# Mutating a minibinder against a DNA binding protein

The target was a DNA binding protein.

Target sequence: MNKVELIKAVAEATNNTQKDIKVIMEAVQDVTYGALVEGDEVKLMDGVTLSVVHKDARIARNPRTGESVEVDAKNAVKCKFGKAIKDAVNA

Starting minibinder: DDEVEVVFESENEGEQQFMAFHSFLFLLIALIARKQGKSKSETIKSILEAGEDMKKEAKKKGYDISDEQVAKVIGAPIEIVKSQ

Here is the predicted structure of the unmutated complex.
Amino acid sequence: MNKVELIKAVAEATNNTQKDIKVIMEAVQDVTYGALVEGDEVKLMDGVTLSVVHKDARIARNPRTGESVEVDAKNAVKCKFGKAIKDAVNA
Amino acid sequence: DDEVEVVFESENEGEQQFMAFHSFLFLLIALIARKQGKSKSETIKSILEAGEDMKKEAKKKGYDISDEQVAKVIGAPIEIVKSQ
């Protein structure tokens, strides 16, 4: 199933047009990306959460020289899939 | 305790978001397929195919997503399908 087929299936399941579902799906994606850029957590549905994981800048010691070294902060995106979606998929 | 977590790291923030959102989309594919009465095996095949399509889409967008990263995107949805 590709994105086009997903949109068709959702449209049929909800008795909506594919055009309307495509607009909604694109808006969900855009809103989600904007929230993640701001560092916010997004609960897309029961049992599905997207969030940003930050590794803070920190001071570490160079084991060779003993000098303090700054390690830069970095980001990653985490998906958490919990019981609600697991139960729904296996119902 | 029954949660499945996956973390997408990349130097490109767009790639991180792209992978995370597609992992969610593939979970939706699984949900719909199971609600339509498809077997777990058929559902997993759909996720695998969607992963290959995502890899092609990523290249068109100029993203450099490795096979290992694709495996992470599909792995969490597949794990959930197999969980029972």
């Amino acid at each position: 199933m590709n994105k086009v087929e997903l949109i068709k299936a959702v449209a049929e399941a909800t008795n909506n047009t594919q055009k309307d579902i495509k607009v909604i799906m694109e808006a969900v994606q855009d809103v989600t990306y904007g929230a993640l850029v701001e560092g916010d957590e997004v609960k897309l549905m029961d049992g599905v959460t997207l969030s940003v994981v930050h590794k803070d800048a920190r001071i570490a010691r160079n084991p060779r020289t003993g000098e303090s070294v700054e390690v830069d902060a970095k980001n990653a995106v985490k998906c958490k899939f919990g019981k609600a979606i697991k139960d729904a998929v296996n119902a | 305790d029954d949660e499945v977590e996956v973390v997408f790291e990349s130097e490109n923030e767009g790639e991180q978001q792209f992978m995370a959102f597609h992992s969610f989309l593939f979970l939706l594919i699984a949900l719909i397929a199971r609600k339509q009465g498809k077997s777990k095996s058929e559902t997993i095949k759909s996720i695998l195919e969607a992963g290959e399509d995502m890899k092609k889409e990523a290249k068109k967008k100029g993203y450099d997503i490795s096979d290992e990263q694709v495996a992470k995107v599909i792995g969490a949805p597949i794990e959930i399908v197999k969980s029972q």

All structures and effects on binding described here were computed, and none was tested by experiment.

## Step 1: F to W at position 21

Changing F to W at position 21, in the binder's first helix, was predicted to boost binding. F21 had packed against the target's V28, Q29, T32 and Y33. W21 kept all but T32, while binder L25 gained contact with target L6. The larger ring may have covered this helical surface better, although the contacts alone did not show why. This design became the running best.

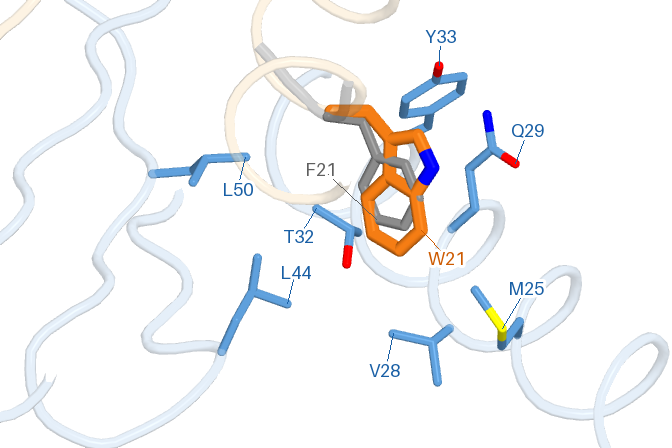
F to W at position 21 near target V28, Q29, T32 and Y33, with the old side chain gray, the new one orange and target residues blue. Throughout, dashed lines are the polar contacts of just the one model drawn; the text counts only contacts that most of the models share.

## Step 2: E to H at position 3

Replacing E with H at position 3, in the binder's opening loop, left predicted binding essentially unchanged. H3 still lay against target K80 but lacked the glutamate's salt bridge to it, suggesting that this charge pair contributed little. The running best stayed as it was.

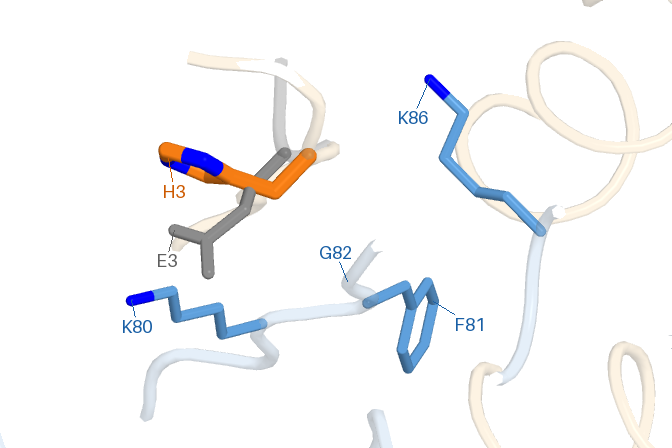
E to H at position 3 beside target K80, F81 and G82.

## Step 3: W to F at position 21 and L to D at position 25

Together, W to F at position 21 and L to D at position 25 were predicted to diminish binding sharply. No reliable bound arrangement emerged. W21 had covered target V28, Q29 and Y33, and L25, on the same helix, had touched target K3 and L6. A carboxylate beside L6 could have been costly, but the ring shrank at the same time. Both mutations were dropped.

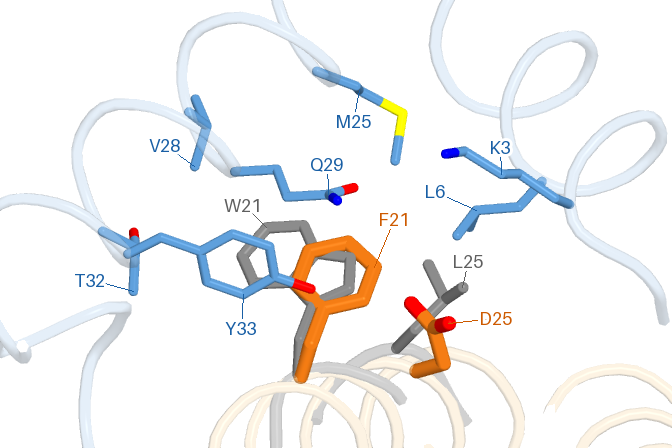
W to F at position 21 and L to D at position 25, with target K3, L6, V28 and Y33.

## Step 4: I to T at position 29

A large loss of predicted binding followed I to T at position 29. From the first helix, I29 had packed against target M1, N2 and L6. T29 reached only M1, hydrogen bonding to its backbone, and binder A20 lost target L50. New contacts elsewhere did not compensate. Threonine was probably too short to span this patch and was rejected.

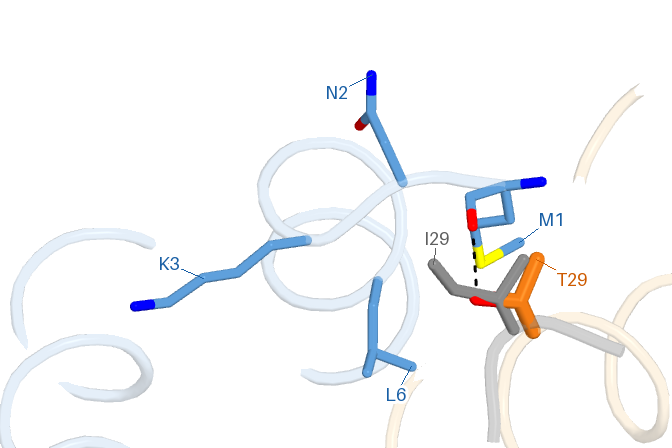
I to T at position 29 near target M1, N2 and L6.

## Step 5: L to M at position 31

The mutation L to M at position 31, also in the first helix, was predicted to diminish binding. L31 had rested on target A88 and V89. M31 exchanged V89 for M45, and binder K40 lost its hydrogen bond to target N90. Branched leucine seemed to suit the end of this target helix better than flexible methionine, and it stayed.

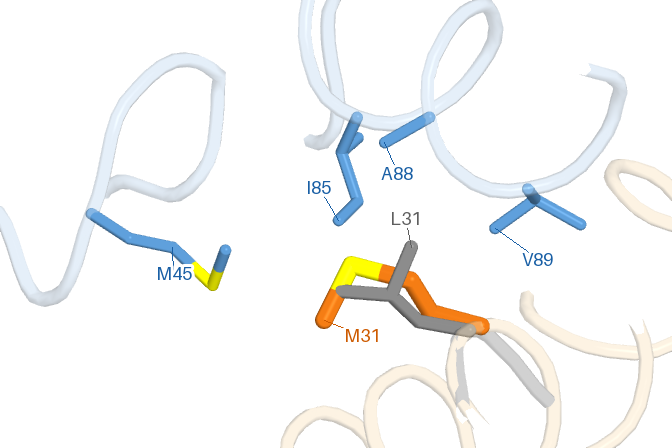
L to M at position 31 among target M45, A88 and V89.

## Step 6: L to Y at position 25

With L to Y at position 25, predicted binding diminished. Y25 retained leucine's contacts with target K3 and L6, reached M25 and hydrogen bonded to the K3 backbone. However, binder I29 lost target N2 and L6, and A20 lost L50. The bulky ring may have displaced its neighbors, and it was not kept.

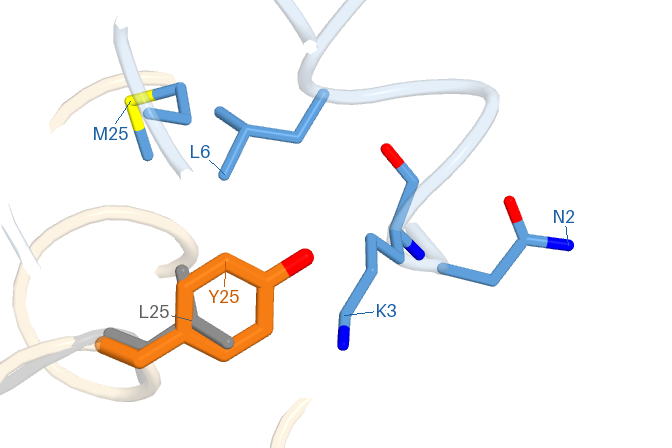
Y in place of L at position 25, near target K3, L6 and M25.

## Step 7: E to H at 3, E to P at 13, I to V at 32 and E to A at 79

Combining E to H at position 3, E to P at position 13, I to V at position 32 and E to A at position 79 was predicted to boost binding. H3 again gave up the salt bridge to target K80, and V32 preserved isoleucine's packing on target M1 and L6. In the first helix, E13 had only grazed target V37, and P13 made no lasting contact. Position 79, in the third helix, had none before or after. The contacts did not explain the gain, and no single mutation could be credited. All four entered the running best.

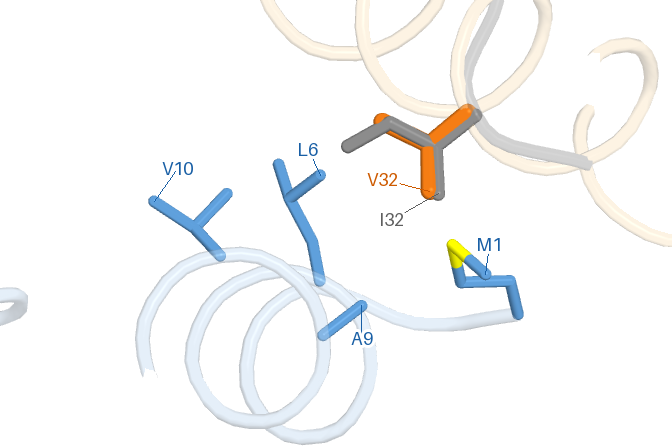
I to V at position 32 beside target M1 and L6.

## Step 8: I to E at position 29

Substituting I to E at position 29 was predicted to boost binding. E29 kept the packing on target M1, N2 and L6 and added a hydrogen bond to the K3 backbone. Elsewhere, binder L28 gained L6 and E9 formed a salt bridge with target K74, while L25 lost K3. Unlike threonine, glutamate apparently had the length to cover the patch while also accepting a hydrogen bond. It was carried forward.

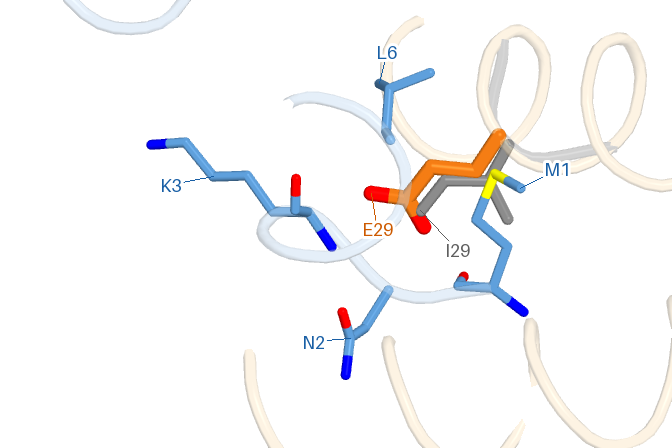
I to E at position 29 against target M1, N2, K3 and L6.

## Step 9: W to F at position 21

Reverting W to F at position 21 was predicted to diminish binding. W21 had by now reached target L44 as well as V28, Q29 and Y33, whereas F21 touched only V28 and Q29. This supported the inference from step 1 that the site favored the broader ring. Tryptophan remained.

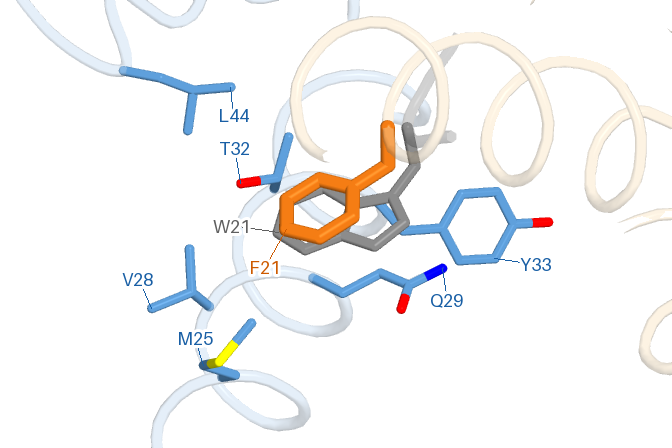
W to F at position 21 with target V28, Q29, Y33 and L44.

## Step 10: E to R at position 5 and Q to R at position 17

The pair E to R at position 5 and Q to R at position 17 was predicted to boost binding. In the first helix, R17 extended glutamine's packing on target Y33 and L36 to V37. On the binder's first strand, R5 still touched target K80 but placed positive charge near both K78 and K80. The longer reach of R17 may have outweighed that repulsion, though neither mutation was tried alone. Both joined the running best.

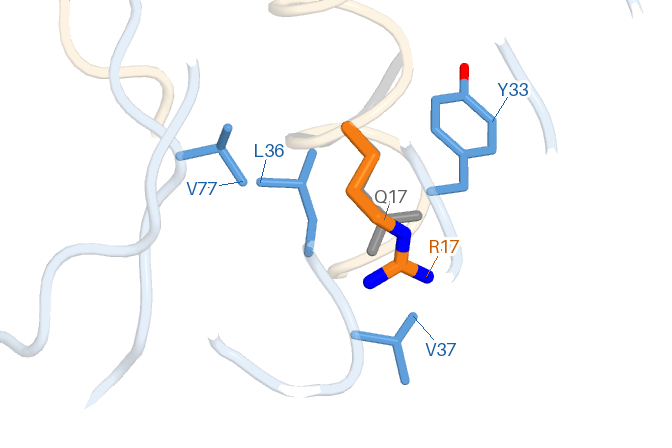
Q to R at position 17 near target Y33, L36 and V37.

## Step 11: L to R at position 27 and L to P at position 28

Introducing L to R at position 27 and L to P at position 28 was predicted to diminish binding greatly, leaving the binder's placement uncertain. L27 had packed on target F81 and I85, and L28 on target L6. Charge in a nonpolar patch and proline within a helix were both plausible causes. The leucines were retained.

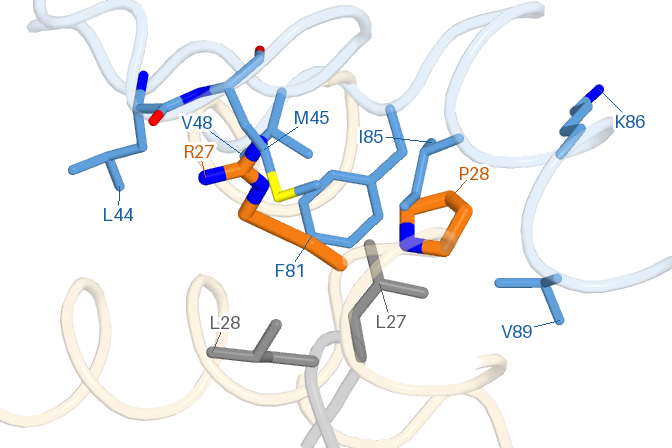
L to R at position 27 and L to P at position 28, laid onto the earlier design's pose near target M45, F81 and I85.

## Step 12: H to A at 3, L to T at 28, E to D at 29 and A to V at 76

Predicted binding fell steeply with H to A at position 3, L to T at position 28, E to D at position 29 and A to V at position 76. The modeled complex was unreliable. Previously, H3 had touched target K80 and G82, L28 and E29 had shared target L6, and A76 had met target F81 from the third helix. Shorter side chains near L6 or crowding at F81 could have contributed. The set was discarded.

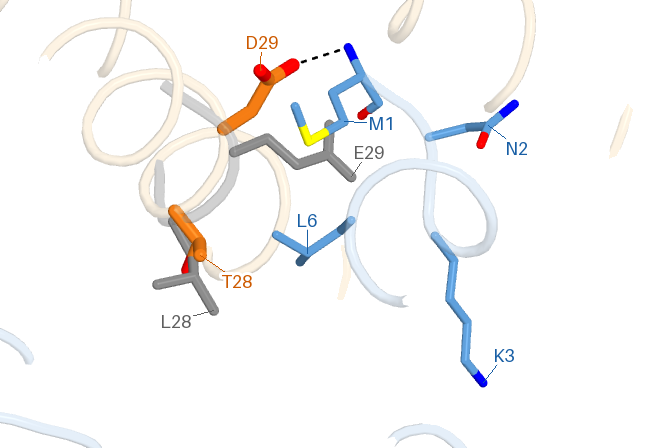
E to D at position 29 and L to T at position 28, near target M1, K3 and L6.

## Step 13: V to I at 6, F to L at 24, E to Q at 29 and I to E at 80

Making V to I at position 6, F to L at position 24, E to Q at position 29 and I to E at position 80 was predicted to diminish binding severely. No dependable complex resulted. V6 had paired with target C79, F24 had covered target L44, M45 and V48, and E29 had bonded to the K3 backbone. I80 had packed on target F81, K86 and V89. Lost hydrophobic packing was a possible cause, but the effects could not be separated. None was adopted.

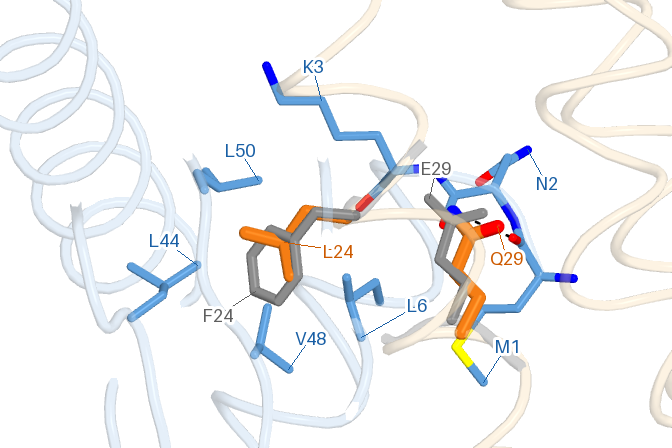
E to Q at position 29 and F to L at position 24, with target K3, L6, L44 and V48.

## Step 14: F to Y at position 8

On the first strand, F to Y at position 8 was predicted to diminish binding markedly. Y8 kept the backbone hydrogen bond to target V77 and also packed against it. Farther away, binder R34, S46 and Q84 lost contacts with target V89, M1 and D87, respectively. The hydroxyl may have shifted the binder, but local contacts did not account for so large a loss. F8 stayed.

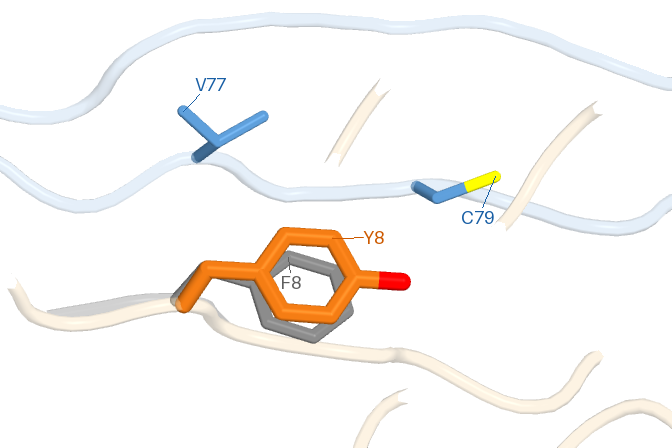
F to Y at position 8 beside target V77 and C79.

## Step 15: V to A at 4, R to L at 5, R to Y at 34 and S to R at 46

Jointly, V to A at position 4, R to L at position 5, R to Y at position 34 and S to R at position 46 were predicted to diminish binding strongly. The binder could not be placed with confidence. V4 had paired with target F81, and R5 had touched K80. From the first and second helices, R34 and S46 had hydrogen bonded to the backbones of target V89 and M1. Disturbing any of these might have mattered, and the running best stood.

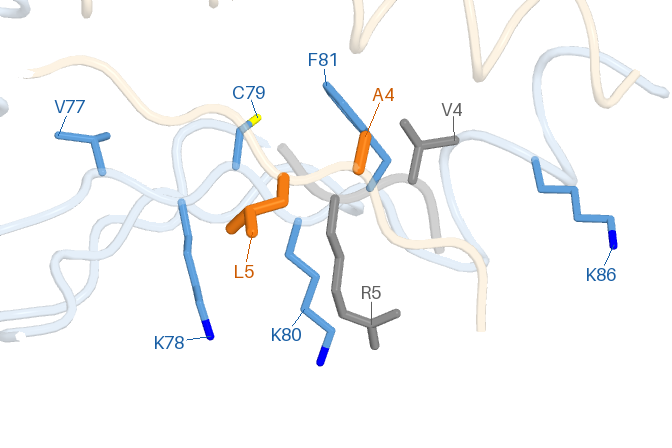
R to L at position 5 and V to A at position 4, along target K78, K80 and F81.

## Step 16: E to V at position 29 and Q to I at position 84

Changing E to V at position 29 and Q to I at position 84 was predicted to diminish binding heavily, with no trustworthy bound structure. E29 had hydrogen bonded to the target's K3 backbone, and the binder's terminal Q84 to target D87. Neither nonpolar replacement could supply those side-chain bonds, which may have contributed. Both were rejected.

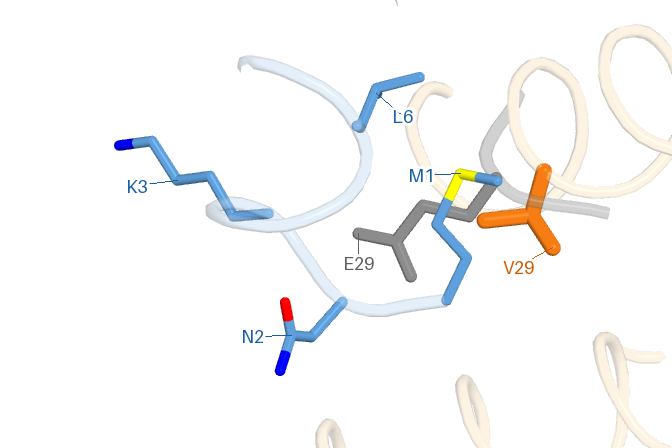
E to V at position 29 near target M1, N2, K3 and L6.

## The resulting design

The best design overall came from step 10. Its modeled interface was confident, and it was predicted to bind far better than the start.

Final sequence: DDHVRVVFESENPGEQRFMAWHSFLFLLEALVARKQGKSKSETIKSILEAGEDMKKEAKKKGYDISDEQVAKVIGAPIAIVKSQ

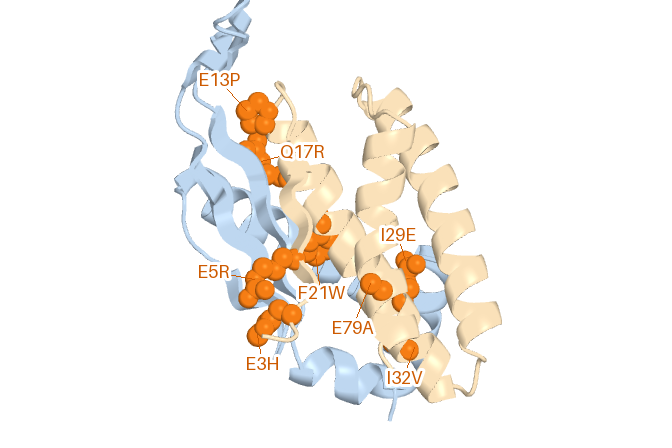
The final complex, with the target pale blue, the binder pale orange and side chains differing from the start as orange spheres.

## What the predictions favored

The predictions favored a binder strand whose V4, V6 and F8 paired through the backbone with target F81, C79 and V77. Charge matching along this strand seemed secondary, since H3 and R5 were tolerated beside target lysines.

The first helix supplied much of the packing. Tryptophan was preferred at position 21, against target V28, Q29 and Y33. Position 29 favored glutamate, long enough to cover target M1, N2 and L6 while bonding to the K3 backbone. Leucine was preferred at positions 25 and 31. Hydrophobic F24, L27, L28 and I80, and the long R17, also lined the best interface, although they were changed only in combinations.

The predictions argued against tyrosine at 8 or 25, phenylalanine at 21, threonine at 29 and methionine at 31. Less directly, they discouraged charge in the hydrophobic patches, proline in mid-helix and removal of the hydrogen bonds at the interface's edges.